The binder covered a mostly helical surface of methylated-DNA--protein-cysteine methyltransferase, a DNA repair protein from Actinomycetes. That surface ran from an acidic helix near the target's N-terminus, across a short loop and the neighboring tryptophans, to a helix bearing both polar and nonpolar side chains.

Target sequence: MTNDTHEQFAGAVLEVVDRIPPGRVMTYGDIAEYLERGGPRGVGGVMARDGAAVTWWRVVRVNGTLPAHLMVEAQTQWHHEGTPLRRGIVDVAAARWWPDAGSLTVTPGGGPPPPLGTSSP

Starting binder: SEEERRRALAFLWRVFREVEERFEELKERYGFDEEERVIFQNILVAQRQEIKNDPEILRRAARIPEEELVEIVFLIVLIRFLRALIEFRRRRQ

In silico complex, binder last:
């Protein structure tokens, strides 16, 4: 049970991270709040252990930074994605994203994912 | 089932974590810069999302022994990365 619960938490964290669009971010605390589990440190532990293969630069501290050893690569990614920045640091107020029900308006169909839209074709 | 899907996703993330770790060894040996790391990371994420987002592919991947899938994914990602890297470096010259 404990091992399954930990694995379930890690999977839930990484699934939320996968949903963050380019140019948008969540804080570690935002993810913990959305999941109602783990606190920011628990989310940080998952990101440190398992986050390398996901879009880890889209998860930031409340002040818009990441640990110093990740900052240069993160800044490169933020630049490429057009993430709102202030002096090389994420402008969290401008970039903050929340995985509300509205972000799940996915049109089923063959082929590649459709462009995002509020009205269906 | 939902539990089976959750287990398959956890498995997939472990596989891709190991693939990234092997690439870290290459980064240290060959000294890729920040733009080149972005290329690698985007290819890695895209490959994982292709598997995750197709339930049939995800189910099949979850049946492959972990070490074998790590080797397969590493090779696919490496080939895609090398192709992109060659083009990127050619354009910079």
């Amino acid at each position: 049970m404990t091992n399954d619960t930990h694995e379930q938490f890690a999977g839930a964290v990484l699934e939320v991270v996968d949903r963050i669009p380019p140019g948008r971010v969540m804080t570690y605390g935002d993810i913990a709040e959305y999941l109602e589990r783990g606190g920011p440190r628990g989310v940080g532990g998952v990101m440190a252990r398992d986050g390398a293969a996901v879009t880890w630069w889209r998860v930031v501290r409340v002040n818009g930074t990441l640990p110093a050893h990740l900052m240069v690569e993160a800044q490169t990614q933020w630049h490429h994605e057009g993430t709102p920045l202030r002096r090389g640091i994420v402008d969290v107020a401008a970039a903050r994203w929340w995985p509300d029900a509205g972000s799940l308006t996915v049109t089923p169909g063959g082929g590649p994912p459709p462009p995002l839209g509020t009205s269906s074709p | 089932s939902e539990e089976e899907r959750r287990r398959a996703l956890a498995f997939l993330w472990r596989v891709f974590r190991e693939v990234e770790e092997r690439f870290e060894e290459l980064k240290e040996r060959y000294g890729f810069d920040e733009e080149e790391r972005v290329i690698f990371q985007n290819i890695l994420v895209a490959q994982r999302q292709e598997i995750k987002n197709d339930p049939e592919i995800l189910r099949r991947a979850a049946r492959i022994p972990e070490e074998e899938l790590v080797e397969i994914v590493f090779l696919i990602v490496l080939i895609r990365f090398l192709r992109a890297l060659i083009e990127f470096r050619r354009r910079r010259q």

The binder's first helix lay against target residues including Glu7, Leu14 and Asp50, while its second stretched from the target's Val72 and His80, over the Ala52 to Thr55 loop, to Glu15 and Asp18. All structures and outcomes here were computed, and none was measured in an assay. Each step was made on the best design so far, the current lead, and judged against it.

The first step was Gln49Ala, in the binder's second helix, where the glutamine only grazed the target's Asp18. I'd call it a loser for predicted binding, and the starting design remained the current lead. The variant could not be placed on the target with confidence, and so faint an original contact did little to explain the loss.

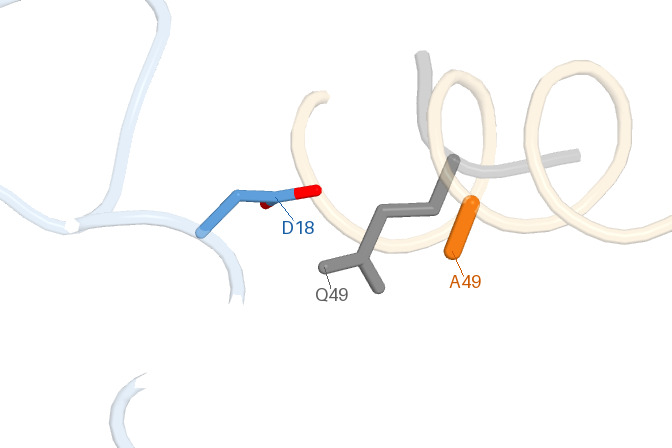
Gln49Ala beside the target's Asp18, with the old side chain in gray, the new one in orange and the target's residues in blue. The close-ups each come from a single predicted structure, whose polar contacts are dashed; a bond that most other predictions lack is treated as absent in the text.

Arg37Gln removed a positive charge from the second helix, at a position in light contact with the target's Glu73. This variant was predicted to bind far less avidly than the current lead and was set aside. No reliable binding arrangement emerged. Charges attract without touching closely, so the arginine may have mattered more near that glutamate than its contact suggested.

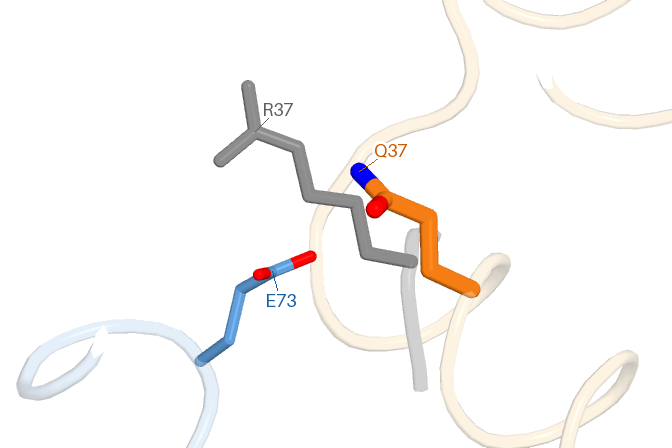
Arg37Gln, shown with the target's Glu73.

Asn42His replaced a second-helix asparagine that brushed the target's Trp57 and Gln77. Computed binding worsened sharply, and the asparagine stayed. The variant's position on the target was uncertain, leaving no new contacts to inspect. One possibility was that a rigid ring suited this spot less well than a small amide.

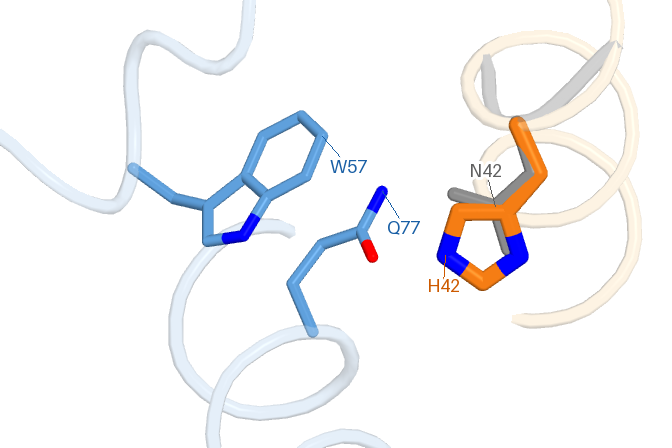
Asn42His near the target's Trp57 and Gln77, with the variant laid onto the earlier design's pose.

Glu34Val came near the start of the second helix, where the glutamate rested against the target's Val72 and Thr76. I'd call this a winner by a wide margin for predicted binding, and it became the current lead. The valine nestled against the target's Val72 and Glu73. Elsewhere, binder Arg37 gained a salt bridge to that same Glu73, and binder Gln41 gained a hydrogen bond and packing with target Trp56, although contacts with the target's His80, Thr55 and Val54 backbone were lost. Valine probably offered a better nonpolar partner while removing a negative charge from beside an acidic residue.

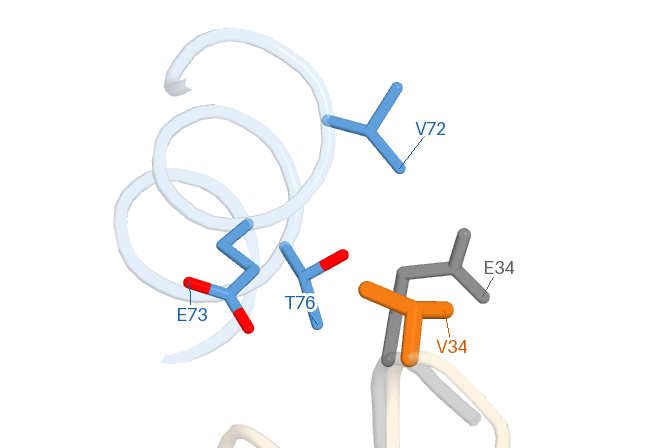
Glu34Val among the target's Val72, Glu73 and Thr76.

Next door, Glu35Ala shortened a binder side chain that hydrogen-bonded to the target's His80. The variant was expected to bind much less avidly than the current lead and was dropped. It yielded no trustworthy pose, but alanine's methyl group cannot form a hydrogen bond, making loss of the histidine contact a plausible cause.

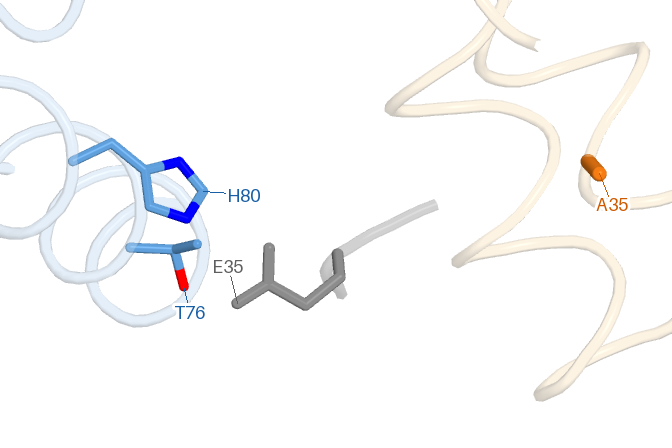
Glu35Ala near the target's Thr76 and His80, with the variant overlaid on the earlier design's pose.

Glu35Thr exchanged the same partner of target His80 for a small polar residue. Modelled binding worsened, so the glutamate was kept. Threonine made no lasting contact with the target. Its hydroxyl can form hydrogen bonds, but it presumably sat too close to the binder's backbone to reach the histidine.

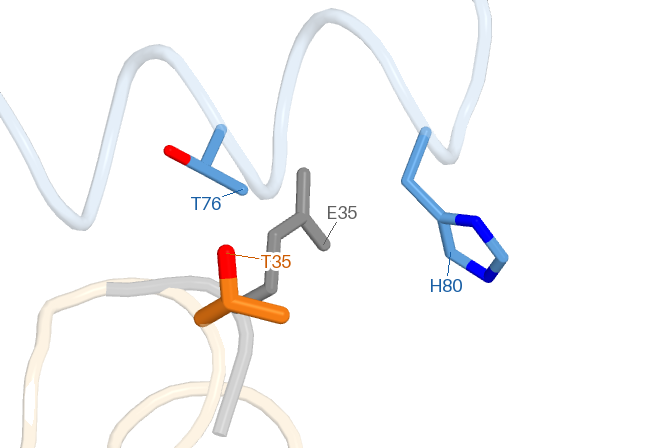
Glu35Thr, shown with the target's Thr76 and His80.

In the first helix, Trp13Leu changed a residue that leaned on the target's Leu14. I'd call it a winner for predicted binding, and it joined Val34 in the current lead. Leucine lay against the same Leu14, so the contacts alone did not explain the gain. The large indole ring seemed unnecessary for covering this patch.

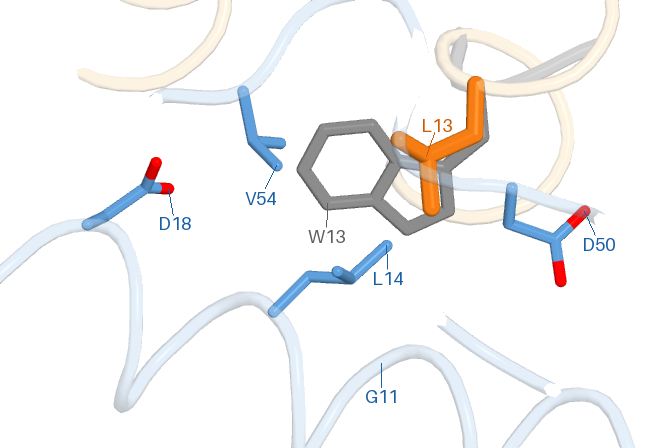
Trp13Leu amid the target's Gly11, Leu14, Asp18, Asp50 and Val54.

Val45Phe enlarged a second-helix residue seated on Ala53 and Val54 of the target's loop. The variant was predicted to bind far less avidly than the current lead and went no further. Phenylalanine lay against the target's Val54 and Thr55, and binder Gln49 gained a hydrogen bond to target Asp18. However, binder Phe16 lost its packing with target Ala53, and binder Gln41 its hydrogen bond to target Trp56. Binder Arg17 also moved away from target Arg49. The bulky ring probably disturbed a close fit around the loop.

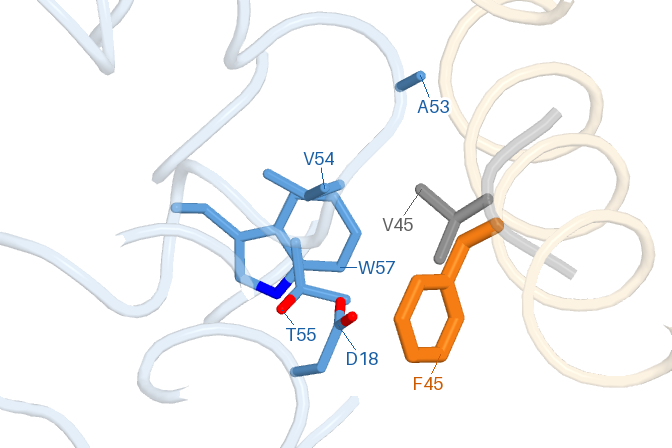
Val45Phe with the target's Asp18, Ala53, Val54, Thr55 and Trp57.

Glu35Thr was then made on the lead carrying Leu13, in which the glutamate still hydrogen-bonded to the target's His80. Computed binding again worsened, and the substitution was discarded. Threonine once more found no stable partner, and a new contact between binder Arg6 and target Gln8 apparently could not make up for the missing bond.

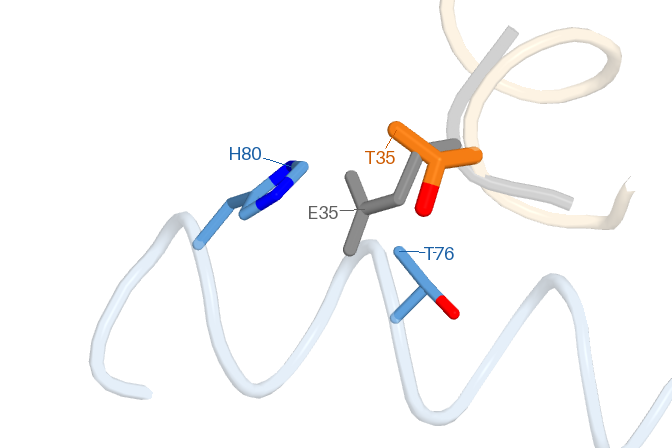
Glu35Thr in the Leu13 binder, beside the target's Thr76 and His80.

Arg17Gln neutralized a first-helix arginine that sat close to another positive charge, the target's Arg49. I'd call it a heavy loser for predicted binding, and the current lead stood. No dependable complex was obtained. Relieving repulsion might have seemed helpful, but this arginine had formed a salt bridge with target Asp50 in the starting design, and that attraction may have counted for more.

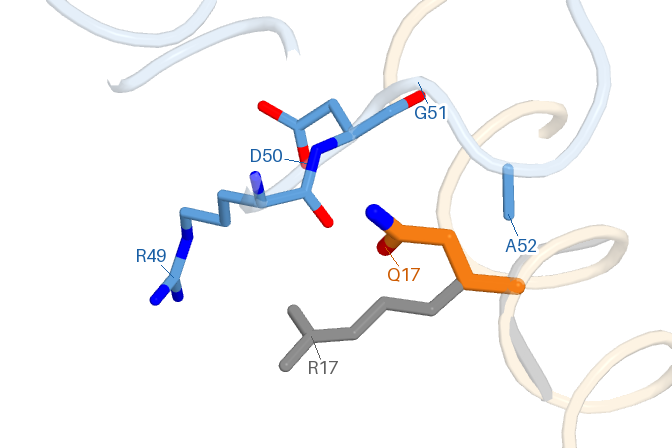
Arg17Gln near the target's Arg49, Asp50, Gly51 and Ala52, with the variant laid onto the earlier design's pose.

Asn42Tyr revisited the second-helix asparagine, which by now hydrogen-bonded to the target's Gln77. The variant was expected to bind less avidly than the current lead and was not kept. Tyrosine both hydrogen-bonded to Gln77 and pressed against it, while binder Gln49 gained a hydrogen bond to target Asp18. These contacts did not account for the decline, though the histidine and tyrosine results together suggested that this position accommodated rings poorly.

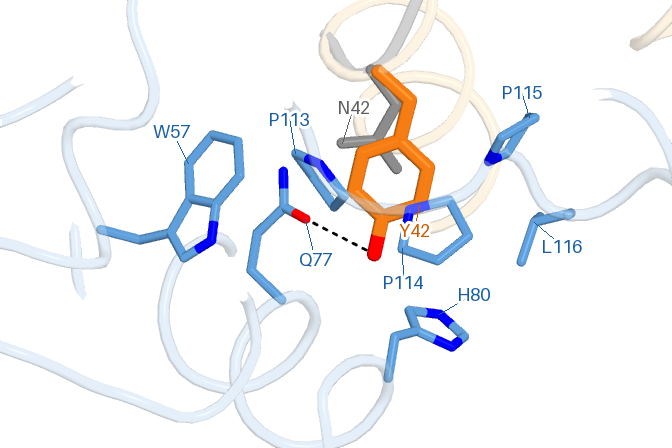
Asn42Tyr with the target's Trp57, Gln77, His80 and Pro113 to Leu116, the old binder laid onto the new pose.

Ala10Val added bulk to the binder's first helix, where the alanine rested on the target's Glu7. Modelled binding held about level, leaving the current lead unchanged. Valine met the same glutamate, and its extra methyl groups apparently found nothing more to grip.

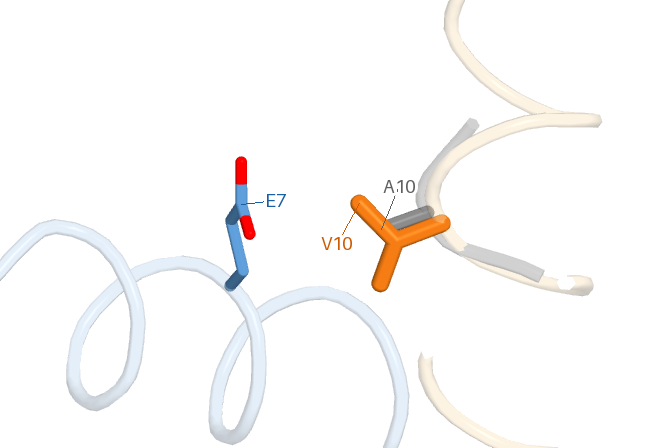
Ala10Val beside the target's Glu7.

Val38Thr/Gln41Val altered two second-helix positions together. Binder Val38 lay against the target's Thr76 and Gln77, while binder Gln41 hydrogen-bonded to the target's Ala52 backbone and Trp56, and fitted against Trp56 and Trp57. I'd call the pair a loser for predicted binding, and neither was carried forward. Thr38 preserved the packing at its position, whereas Val41 retained only the Trp57 contact. Losing the glutamine's hydrogen bonds was a reasonable explanation, but neither substitution was tested alone, and the more polar threonine could also have contributed.

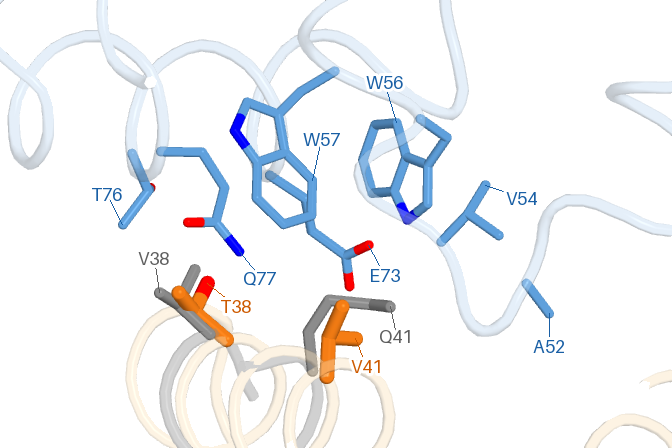
Val38Thr/Gln41Val with the target's Ala52, Val54, Trp56, Trp57, Glu73, Thr76 and Gln77.

Arg14His replaced a first-helix arginine that had begun in a salt bridge with the target's Glu7 but only skimmed it in the current lead. The variant was predicted to bind about as well as that lead, which was retained. Histidine had no persistent target contact, while binder Arg6 settled against target Gln8. Position 14 seemed to contribute little by this stage.

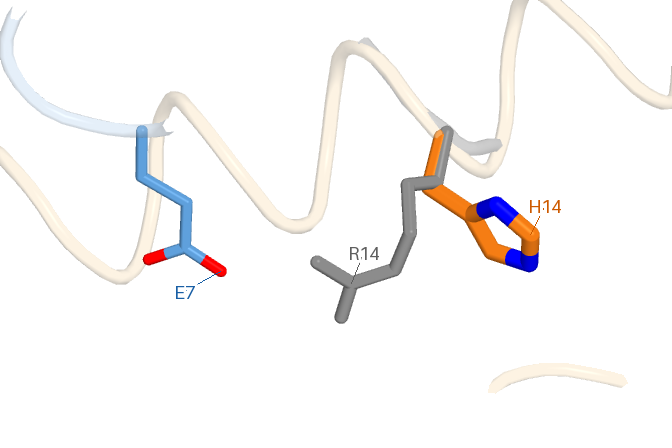
Arg14His, shown with the target's Glu7.

Ala10Ser put a hydroxyl on the binder alanine that lay against the target's Glu7. Computed binding was essentially unchanged, and the alanine stayed. Serine made only glancing contact with the glutamate. Together with the valine result, this suggested a position tolerant of small side chains, polar or not.

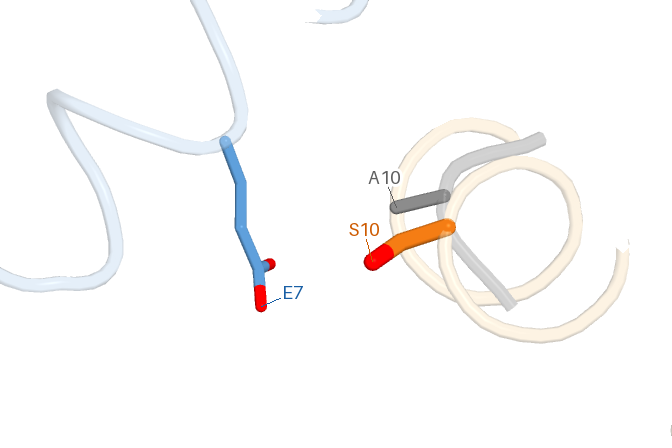
Ala10Ser next to the target's Glu7.

Leu13Arg/Glu20Ala changed two first-helix residues, the leucine resting on the target's Leu14 and the glutamate on its Ala52. I'd call this pair a winner for predicted binding, and both entered the current lead. Arg13 formed a salt bridge with target Glu7, hydrogen-bonded to its backbone, and lay along the target's Ala10, Leu14 and Asp50. Ala20 scarcely reached target Ala52. The binder's Arg17, Val45 and Arg48 gained packing with the target's Arg49, Trp57 and Val54, respectively, while the binder's own Ala10 lost touch with Glu7. Arginine plausibly kept leucine's nonpolar contact through its long stem while adding a charged tip. Yet both substitutions made the binder more positive opposite an acidic surface, so neither could be given the credit alone.

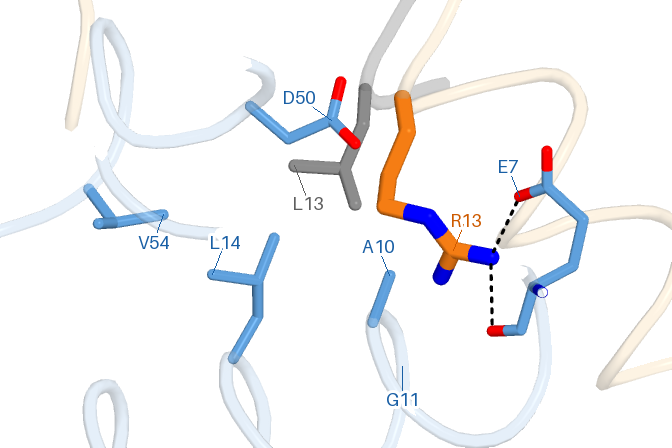
Leu13Arg among the target's Glu7, Ala10, Gly11, Leu14, Asp50 and Val54.

The best design overall carried Trp13Arg/Glu20Ala/Glu34Val relative to the start. It was predicted to bind far better than the starting binder, and its interface was modelled with confidence.

Final sequence: SEEERRRALAFLRRVFREVAERFEELKERYGFDVEERVIFQNILVAQRQEIKNDPEILRRAARIPEEELVEIVFLIVLIRFLRALIEFRRRRQ

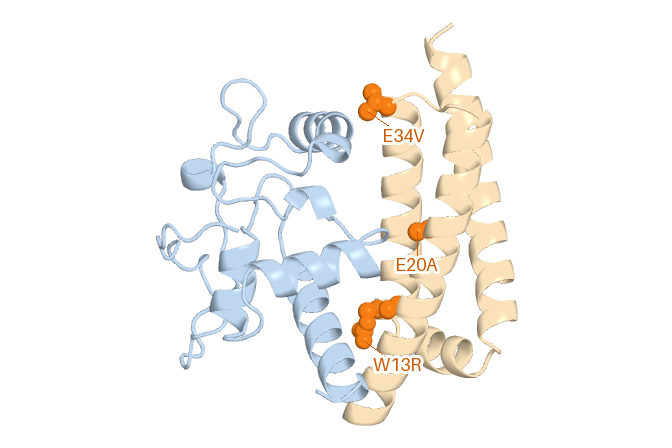
The whole final complex, with the target in pale blue, the binder in pale orange and the side chains that differ from the start as orange spheres.

For this target, the predictions favored positive side chains facing the acidic patches. In the best design, the binder's Arg5, Arg13, Arg48 and Lys52 paired with the target's Glu7, Glu15 and Asp18, and binder Arg17 with target Asp50, with alanine accompanying them at position 20. Over the target's loop and tryptophans, the favored arrangement had nonpolar packing from binder Phe16, Leu44 and a compact Val45, alongside a hydrogen-bonding Gln41. Against the target helix running from Val72 to His80, it had small nonpolar residues at binder positions 34 and 38, a glutamate at 35 long enough to reach the histidine, and a small amide at 42.

Binder positions 10 and 14 tolerated the substitutions tried. The predictions argued against rings at 42 or 45, short side chains at 35, alanine at 49 and the Val38Thr/Gln41Val pair. They also disfavored trading Arg17 or Arg37 for glutamine, even where those arginines appeared to offer little useful contact.